The target is TsaE, a tRNA threonylcarbamoyladenosine biosynthesis protein from the Bacteroidota/Chlorobiota group.

Target sequence: MTSLRSHSAEETMRFGNTFALSLKRGDVVAFIGELGSGKTHFISGVCAGLGAHGHISSPTFTIINEYPADGFSVVHIDLYRIVSRADFAELGIGEYFNDRSICLIEWGERIIDYLPDEYVKVKLTYGAEDSERLITIDQVLRESKKASGVVA

Starting binder sequence: LPKGRKMTKKEKKEAIELVGRIFGRNLVLMAMELVEEGEAPDVDAAKRKLERGVDIIFKNNPELKKEYKKKLAKFMKKLRPPLEKLFRERKARQ

Here is the predicted structure of the unmutated complex.
């Protein structure tokens, strides 16, 4: 678990920019945090670090926005408006979990059962000061992957 | 895989790829944390701490140690500019 403390929207975005260097095609990142916690600022930084083109904004209404990058797509998904598991299945979100895409999922805790065996969890919470945000980053590897002998 | 069972060529390749992904991601995350916690005064100090970590983790496997030191050197070249920016911002807050 990696813990970071941000003191501004700009710093949150810069953390996202550096974090992008940890990502490869096929990665799925689940973002957890309340409205206004900085998920979109962090994601904007990630998109810039990945070389995604276009104005990055949360796809709360469209649910899924796809941005081209060099040799892959950055898929920004916002599950805020999705309230049932049947709706998740009908959206076909799992089709984006492939080696041509990097998926950034706001409210990703709502589809934990549908996420791949290996994904990254980014949690943003409010800190003590109004501009402060606490950011934790965890690599999630389900037990079946651990049992494969990848890590001794 | 059962204990003692030899991995197939395909299984070995898949395991190596997964370990490489985890290692690369951990390097980035650990570097960011070293800057933010103040455990390293600059990027070169952070690099040396990460190098010592590779030495410890792979102390009993010199072939993997050599491979992962090469991976670390490559990642640190990519990480230096954004890490230096993070160092500057952290110092500005003090």
């Amino acid at each position: 678990m990696t813990s970071l403390r941000s003191h501004s929207a700009e710093e949150t975005m810069r953390f996202g920019n550096t974090f992008a260097l940890s990502l490869k095609r096929g990665d799925v990142v689940a973002f957890i945090g309340e409205l206004g916690s900085g998920k979109t600022h962090f994601i904007s930084g990630v998109c810039a670090g990945l070389g995604a083109h276009g104005h990055i904004s949360s796809p709360t209404f469209t649910i899924i926005n796809e941005y081209p990058a060099d040799g892959f797509s950055v898929v920004h998904i916002d599950l805020y408006r999705i309230v049932s598991r049947a709706d998740f299945a009908e959206l076909g979100i799992g089709e984006y979990f492939n080696d041509r895409s990097i998926c950034l999922i706001e409210w990703g805790e709502r589809i934990i059962d549908y996420l791949p065996d290996e994904y990254v969890k980014v949690k943003l919470t409010y800190g003590a000061e109004d501009s402060e945000r606490l950011i934790t980053i965890d690599q999630v590897l389900r037990e079946s992957k651990k049992a494969s002998g990848v890590v001794a | 895989l059962p204990k003692g069972r030899k991995m197939t060529k395909k299984e070995k390749k898949e395991a190596i790829e997964l370990v490489g992904r985890i290692f690369g991601r951990n390097l980035v995350l650990m570097a960011m944390e070293l800057v933010e916690e103040g455990e390293a005064p600059d990027v070169d100090a952070a690099k040396r701490k990460l190098e010592r970590g590779v030495d410890i983790i792979f102390k009993n496997n010199p072939e993997l140690k050599k491979e992962y030191k090469k991976k670390l050197a490559k990642f640190m070249k990519k990480l230096r500019p954004p890490l230096e920016k993070l160092f500057r911002e952290r110092k500005a807050r003090q």

Every structure and effect described here comes from computation, and none is measured.

## Step 1: position 20

Changing the binder from G to T at position 20 is predicted to be deleterious. G20 lies in helix 1 and has no lasting contact with the target, yet the variant cannot be placed on TsaE with confidence. The contacts do not explain this, though a β-branched side chain may fit poorly where the helix has only a glycine. The starting design remains the running best.

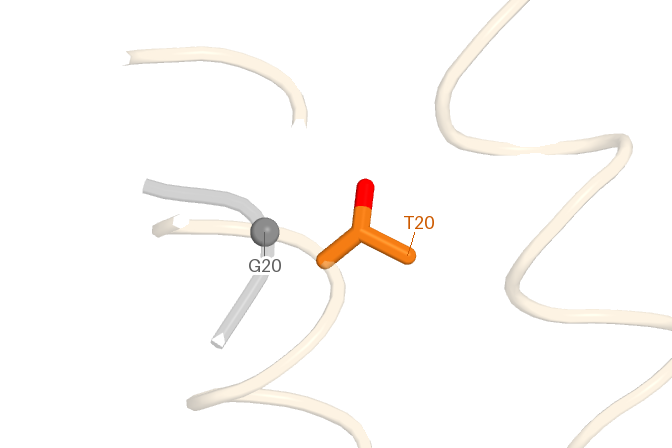
G to T at binder position 20, overlaid on the earlier pose, with the old side chain gray, the new one orange, and no target residue (blue in these close-ups) near enough to draw. The close-ups each come from a single predicted structure, whose polar contacts are dashed; the discussion ignores those that don't recur across predictions.

## Step 2: positions 22, 28 and 86

With I to T at position 22, V to Y at position 28 and L to Q at position 86, the design is expected to be a weaker binder. In the running best, helix 1 brushes target Q139 and L141 with I22 and rests on target L21 and S22 with V28. L86, in helix 3, lies against target R14, F15 and T18. The variant has no reliable binding mode. Lost hydrophobic packing or crowding by tyrosine could be responsible, but the mutations cannot be separated, and none is kept.

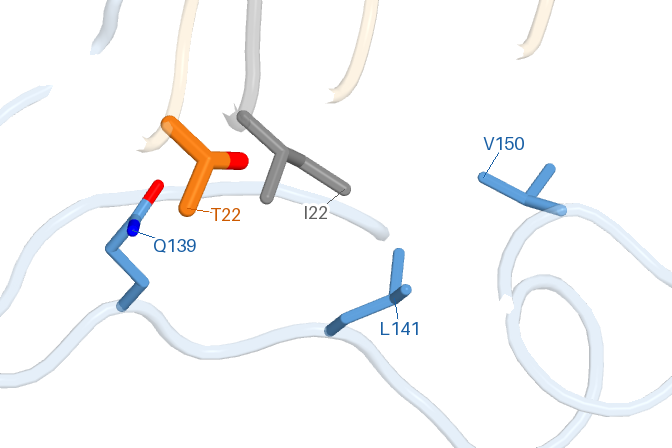
I to T at position 22, overlaid on the earlier pose, near target Q139, L141 and V150.

## Step 3: positions 21, 32 and 33

Combining R to K at position 21, M to F at position 32 and E to Y at position 33 gives a design predicted to bind worse. All are in helix 1. R21 forms a salt bridge with target E118, and M32 nestles among target L4, F15, T18 and F19. E33 touches target T2 and hydrogen-bonds to the backbone of S3. The variant's placement is uncertain. Rigid rings may suit this surface less well than flexible chains, although no single mutation can be blamed. The set is dropped.

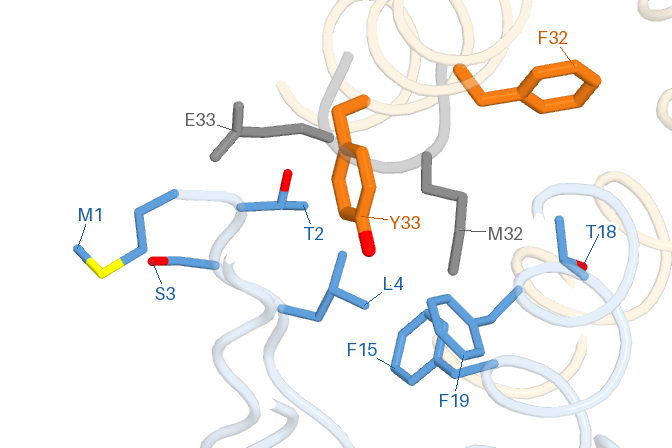
M to F at position 32 and E to Y at position 33, overlaid on the earlier pose, with target M1 to L4, F15, T18 and F19.

## Step 4: position 86

L to D at position 86 is predicted to be deleterious. Leucine covers R14, F15 and T18 on the target helix, whereas the aspartate variant finds no convincing position on the target. Pairing with R14 might seem possible, but a short, charged side chain probably covers F15 poorly and is costly to shield from water. L86 stays.

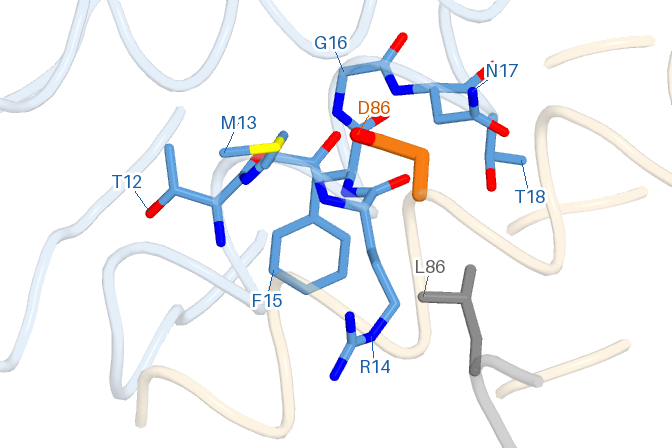
L to D at position 86, overlaid on the earlier pose, beside target T12 to T18, including R14 and F15.

## Step 5: position 21

The design with R to H at position 21 is predicted to bind worse. Arginine pairs with target E118, and with histidine the complex is no longer modelled with confidence. Histidine is shorter and mostly uncharged at neutral pH, so it probably cannot sustain that salt bridge. R21 is retained.

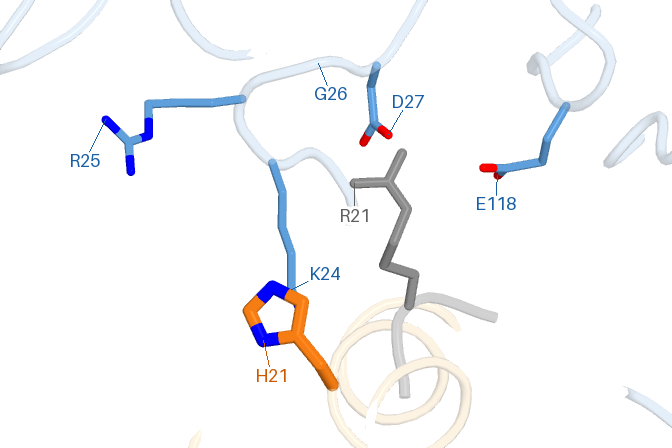
R to H at position 21, overlaid on the earlier pose, with target K24 to D27 and E118.

## Step 6: positions 36, 37 and 77

Together, E to N at position 36, E to Q at position 37 and K to E at position 77 are predicted to be beneficial. E36, in helix 1, rests on target L4 but sits near the like charge of target E11. N36 keeps L4, adds packing against target R5 and F15, and hydrogen-bonds to the R5 backbone. Q37 grazes target S3, where E37 had no steady contact, and position 77 in helix 3 engages the target in neither form.

Elsewhere, binder R25 loses its salt bridge to target E118 and its hydrogen bond to Q139, and comes close to the positive target K24. Trading a repelled carboxylate for a hydrogen-bonding amide at position 36 plausibly outweighs this, but that mutation is not tested alone. The whole set enters the running best.

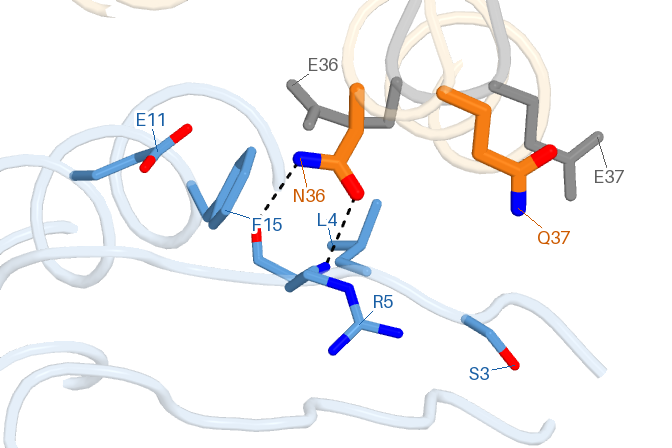
E to N at position 36 and E to Q at position 37, with target S3, L4, R5, E11 and F15.

## Step 7: position 26

N to T at position 26 yields what is expected to be a stronger binder. Both side chains hydrogen-bond from helix 1 to target Q139, so the visible difference lies next door. Binder R25 regains its bonds to target E118 and Q139 and leaves the vicinity of K24, while binder L86 loses touch with target T18. The compact threonine may help R25 settle into its polar network. T26 is carried forward.

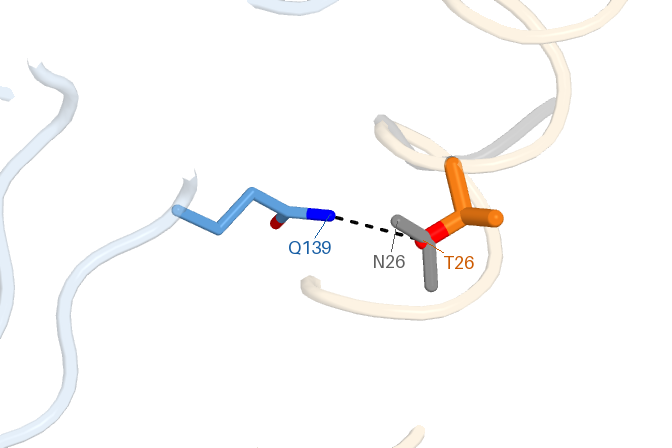
N to T at position 26, beside target Q139.

## Step 8: position 86

L to Y at position 86 is predicted to be neutral. Leucine now contacts target R14 and F15, while tyrosine contacts F15 and E11. Binder R93 loses its hydrogen bond to target H7, and binder E89 is no longer close to the like charges of target E10 and E11. These changes may offset each other. Unlike aspartate, tyrosine offers a broad nonpolar face to F15, which could explain why it is tolerated. The running best keeps L86.

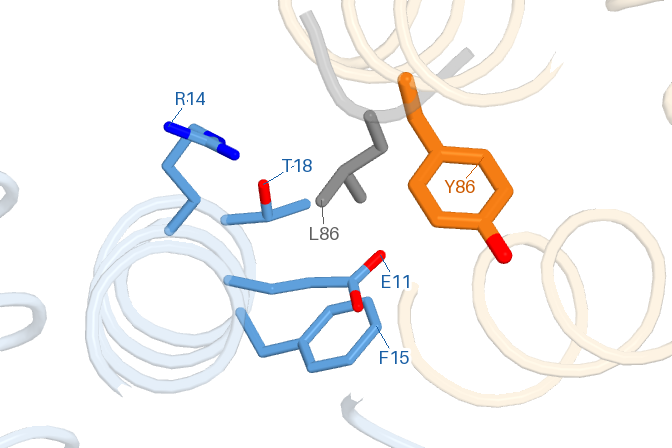
L to Y at position 86, with target E11, R14, F15 and T18.

## Step 9: position 25

With R to L at position 25, the design is predicted to bind much worse. From helix 1, R25 lies against target S22, V120 and Q139, forms salt bridges with D27 and E118, and hydrogen-bonds to Q139 and the S22 backbone. Leucine retains only packing against Q139, and binder T26 also loses its hydrogen bond to that residue. The site appears to need arginine's charge and hydrogen-bond donors, so R25 stays.

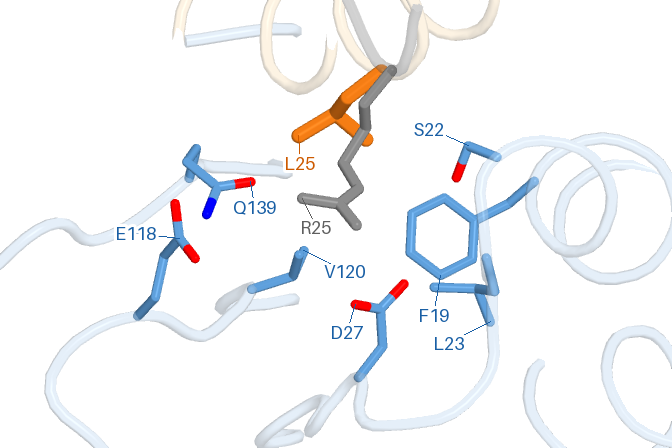
R to L at position 25, among target F19, S22, L23, D27, E118, V120 and Q139.

## Step 10: position 53

G to F at position 53 is predicted to be beneficial. The position is in helix 2, and neither residue makes steady contact with the target. The only gain at the interface is that binder L86 meets target T18 again. Phenylalanine may stabilize the helix or the packing of the bundle, but the contacts leave the cause open. F53 joins the running best.

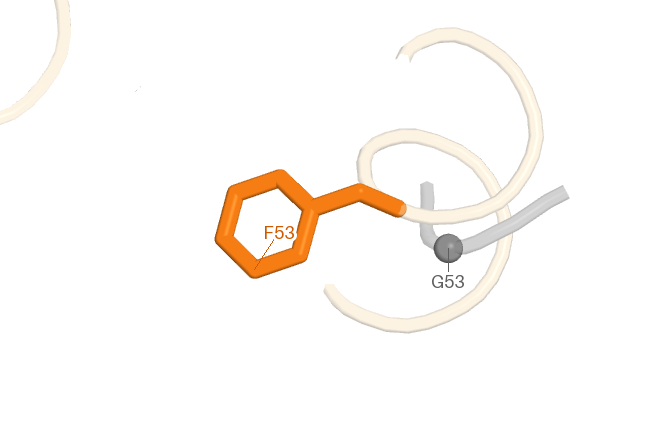
G to F at position 53, with no target residue close enough to draw.

## Step 11: positions 18, 29 and 37

A far weaker binder is expected from L to K at position 18, L to N at position 29 and Q to T at position 37. Along helix 1, L18 leans on target E118 and L141, L29 sits against target T2, F19 and I137, and Q37 only skims target S3. No dependable arrangement emerges for the variant. Putting a polar amide against F19 and I137 is a likely cost, though the other mutations may contribute. All are discarded.

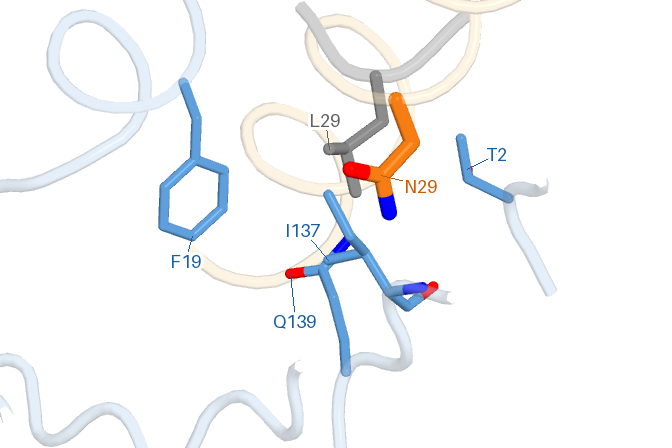
L to N at position 29, overlaid on the earlier pose, with target T2, F19, I137 and Q139.

## Step 12: position 25

R to H at position 25 is predicted to be strongly deleterious. Histidine touches target S22 and hydrogen-bonds to D27, but it lacks arginine's salt bridges and its contacts with target V120 and Q139. The backbone of binder I22 also loses a hydrogen bond to Q139. Polarity alone seems insufficient without arginine's reach and charge, and the running best is unchanged.

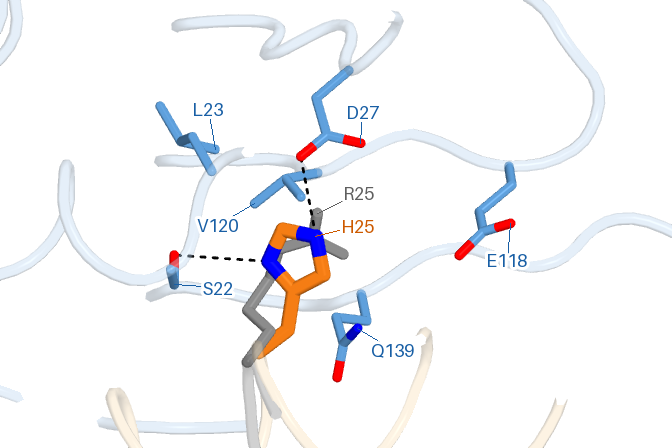
R to H at position 25, with target S22, L23, D27, E118, V120 and Q139.

## Step 13: position 25

R to L at position 25, now in the design carrying F53, is again predicted to bind much worse. This time leucine lies against target F19, S22 and Q139, and binder V28 gains contact with target T18. However, arginine's salt bridges and hydrogen bonds are gone, as are the bonds from binder T26 and the I22 backbone to target Q139. The added packing apparently cannot replace that network, and R25 remains.

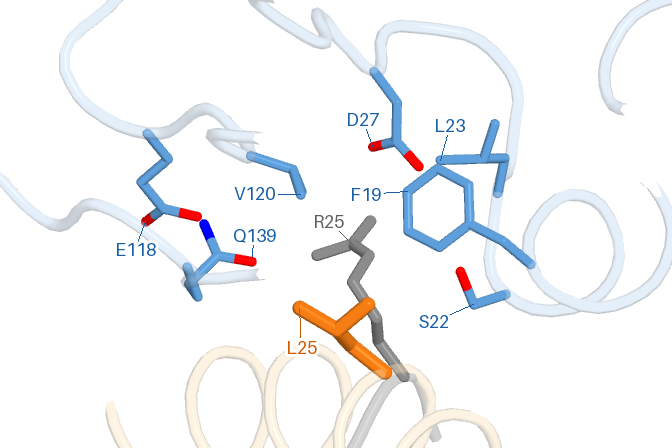
R to L at position 25, shown with target F19, S22, L23, D27, E118, V120 and Q139.

## Step 14: position 87

F to Y at position 87 is predicted to leave binding about the same. Neither ring at this helix 3 position has lasting contact with the target, so the added hydroxyl probably matters little. Binder Q37 gains a hydrogen bond to the backbone of target S3, while binder L86 slips off target T18. The mutation is not adopted.

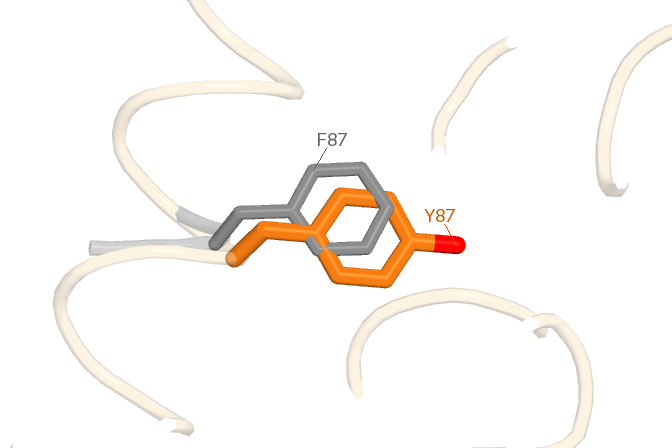
F to Y at position 87, with no target residue near enough to show.

## Step 15: positions 25, 28 and 33

The design with R to Q at position 25, V to Y at position 28 and E to L at position 33 is expected to be a much weaker binder. The mutations replace the arginine that bridges target D27 and E118, the valine resting on target S22, and the glutamate that bonds to the backbone of target S3. The resulting complex is too uncertain to read new contacts from. Earlier steps make the loss of R25 a likely cause, without clearing the other mutations. None is kept.

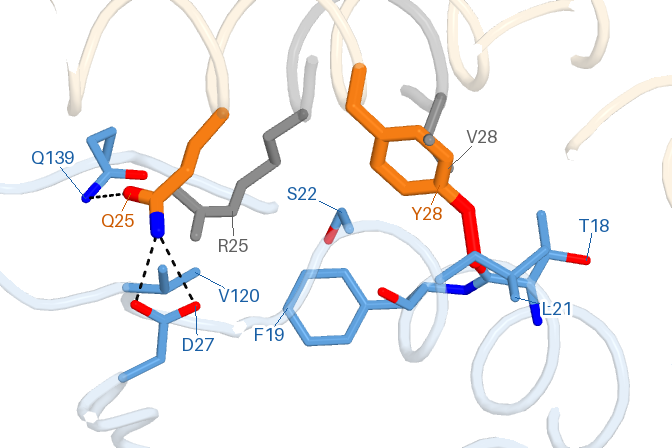
R to Q at position 25 and V to Y at position 28, overlaid on the earlier pose, with target T18, F19, L21, S22, D27, V120 and Q139.

## What the target asks of a binder

The best design overall comes from step 10 and carries T26, N36, Q37, F53 and E77. It is predicted to bind far better than the starting design, and its interface is modelled with confidence.

Final binder sequence: LPKGRKMTKKEKKEAIELVGRIFGRTLVLMAMELVNQGEAPDVDAAKRKLERFVDIIFKNNPELKKEYKKKLAKFMEKLRPPLEKLFRERKARQ

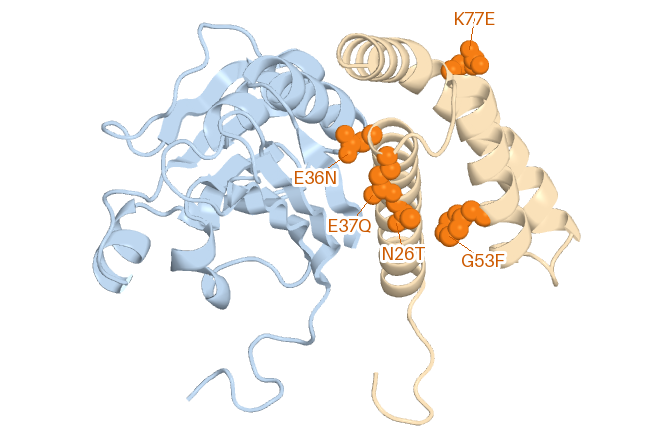
The final complex, with the target pale blue, the binder pale orange, and side chains that differ from the start as orange spheres.

The predictions favor an interface carried by binder helix 1. Arginines at positions 21 and 25 pair with target D27 and E118, and R25 joins the small, polar T26 in bonding to target Q139. Nonpolar L29 and M32 cover the target patch formed by L4, F15, F19 and I137. E33 and the neutral N36 bond to the target backbone at S3 and R5. Support for these particular residues at positions 29, 32, 33 and 36 rests on contacts and combined mutations only.

Helix 3 adds a second strip, where position 86 suits leucine or tyrosine against target F15, and binder E89 and R93 pair with target R14 and E11. Away from the interface, the predictions favor phenylalanine over glycine at position 53 and glycine over threonine at position 20. Above all, they argue against replacing R25, and they also disfavor histidine at position 21 and aspartate at position 86.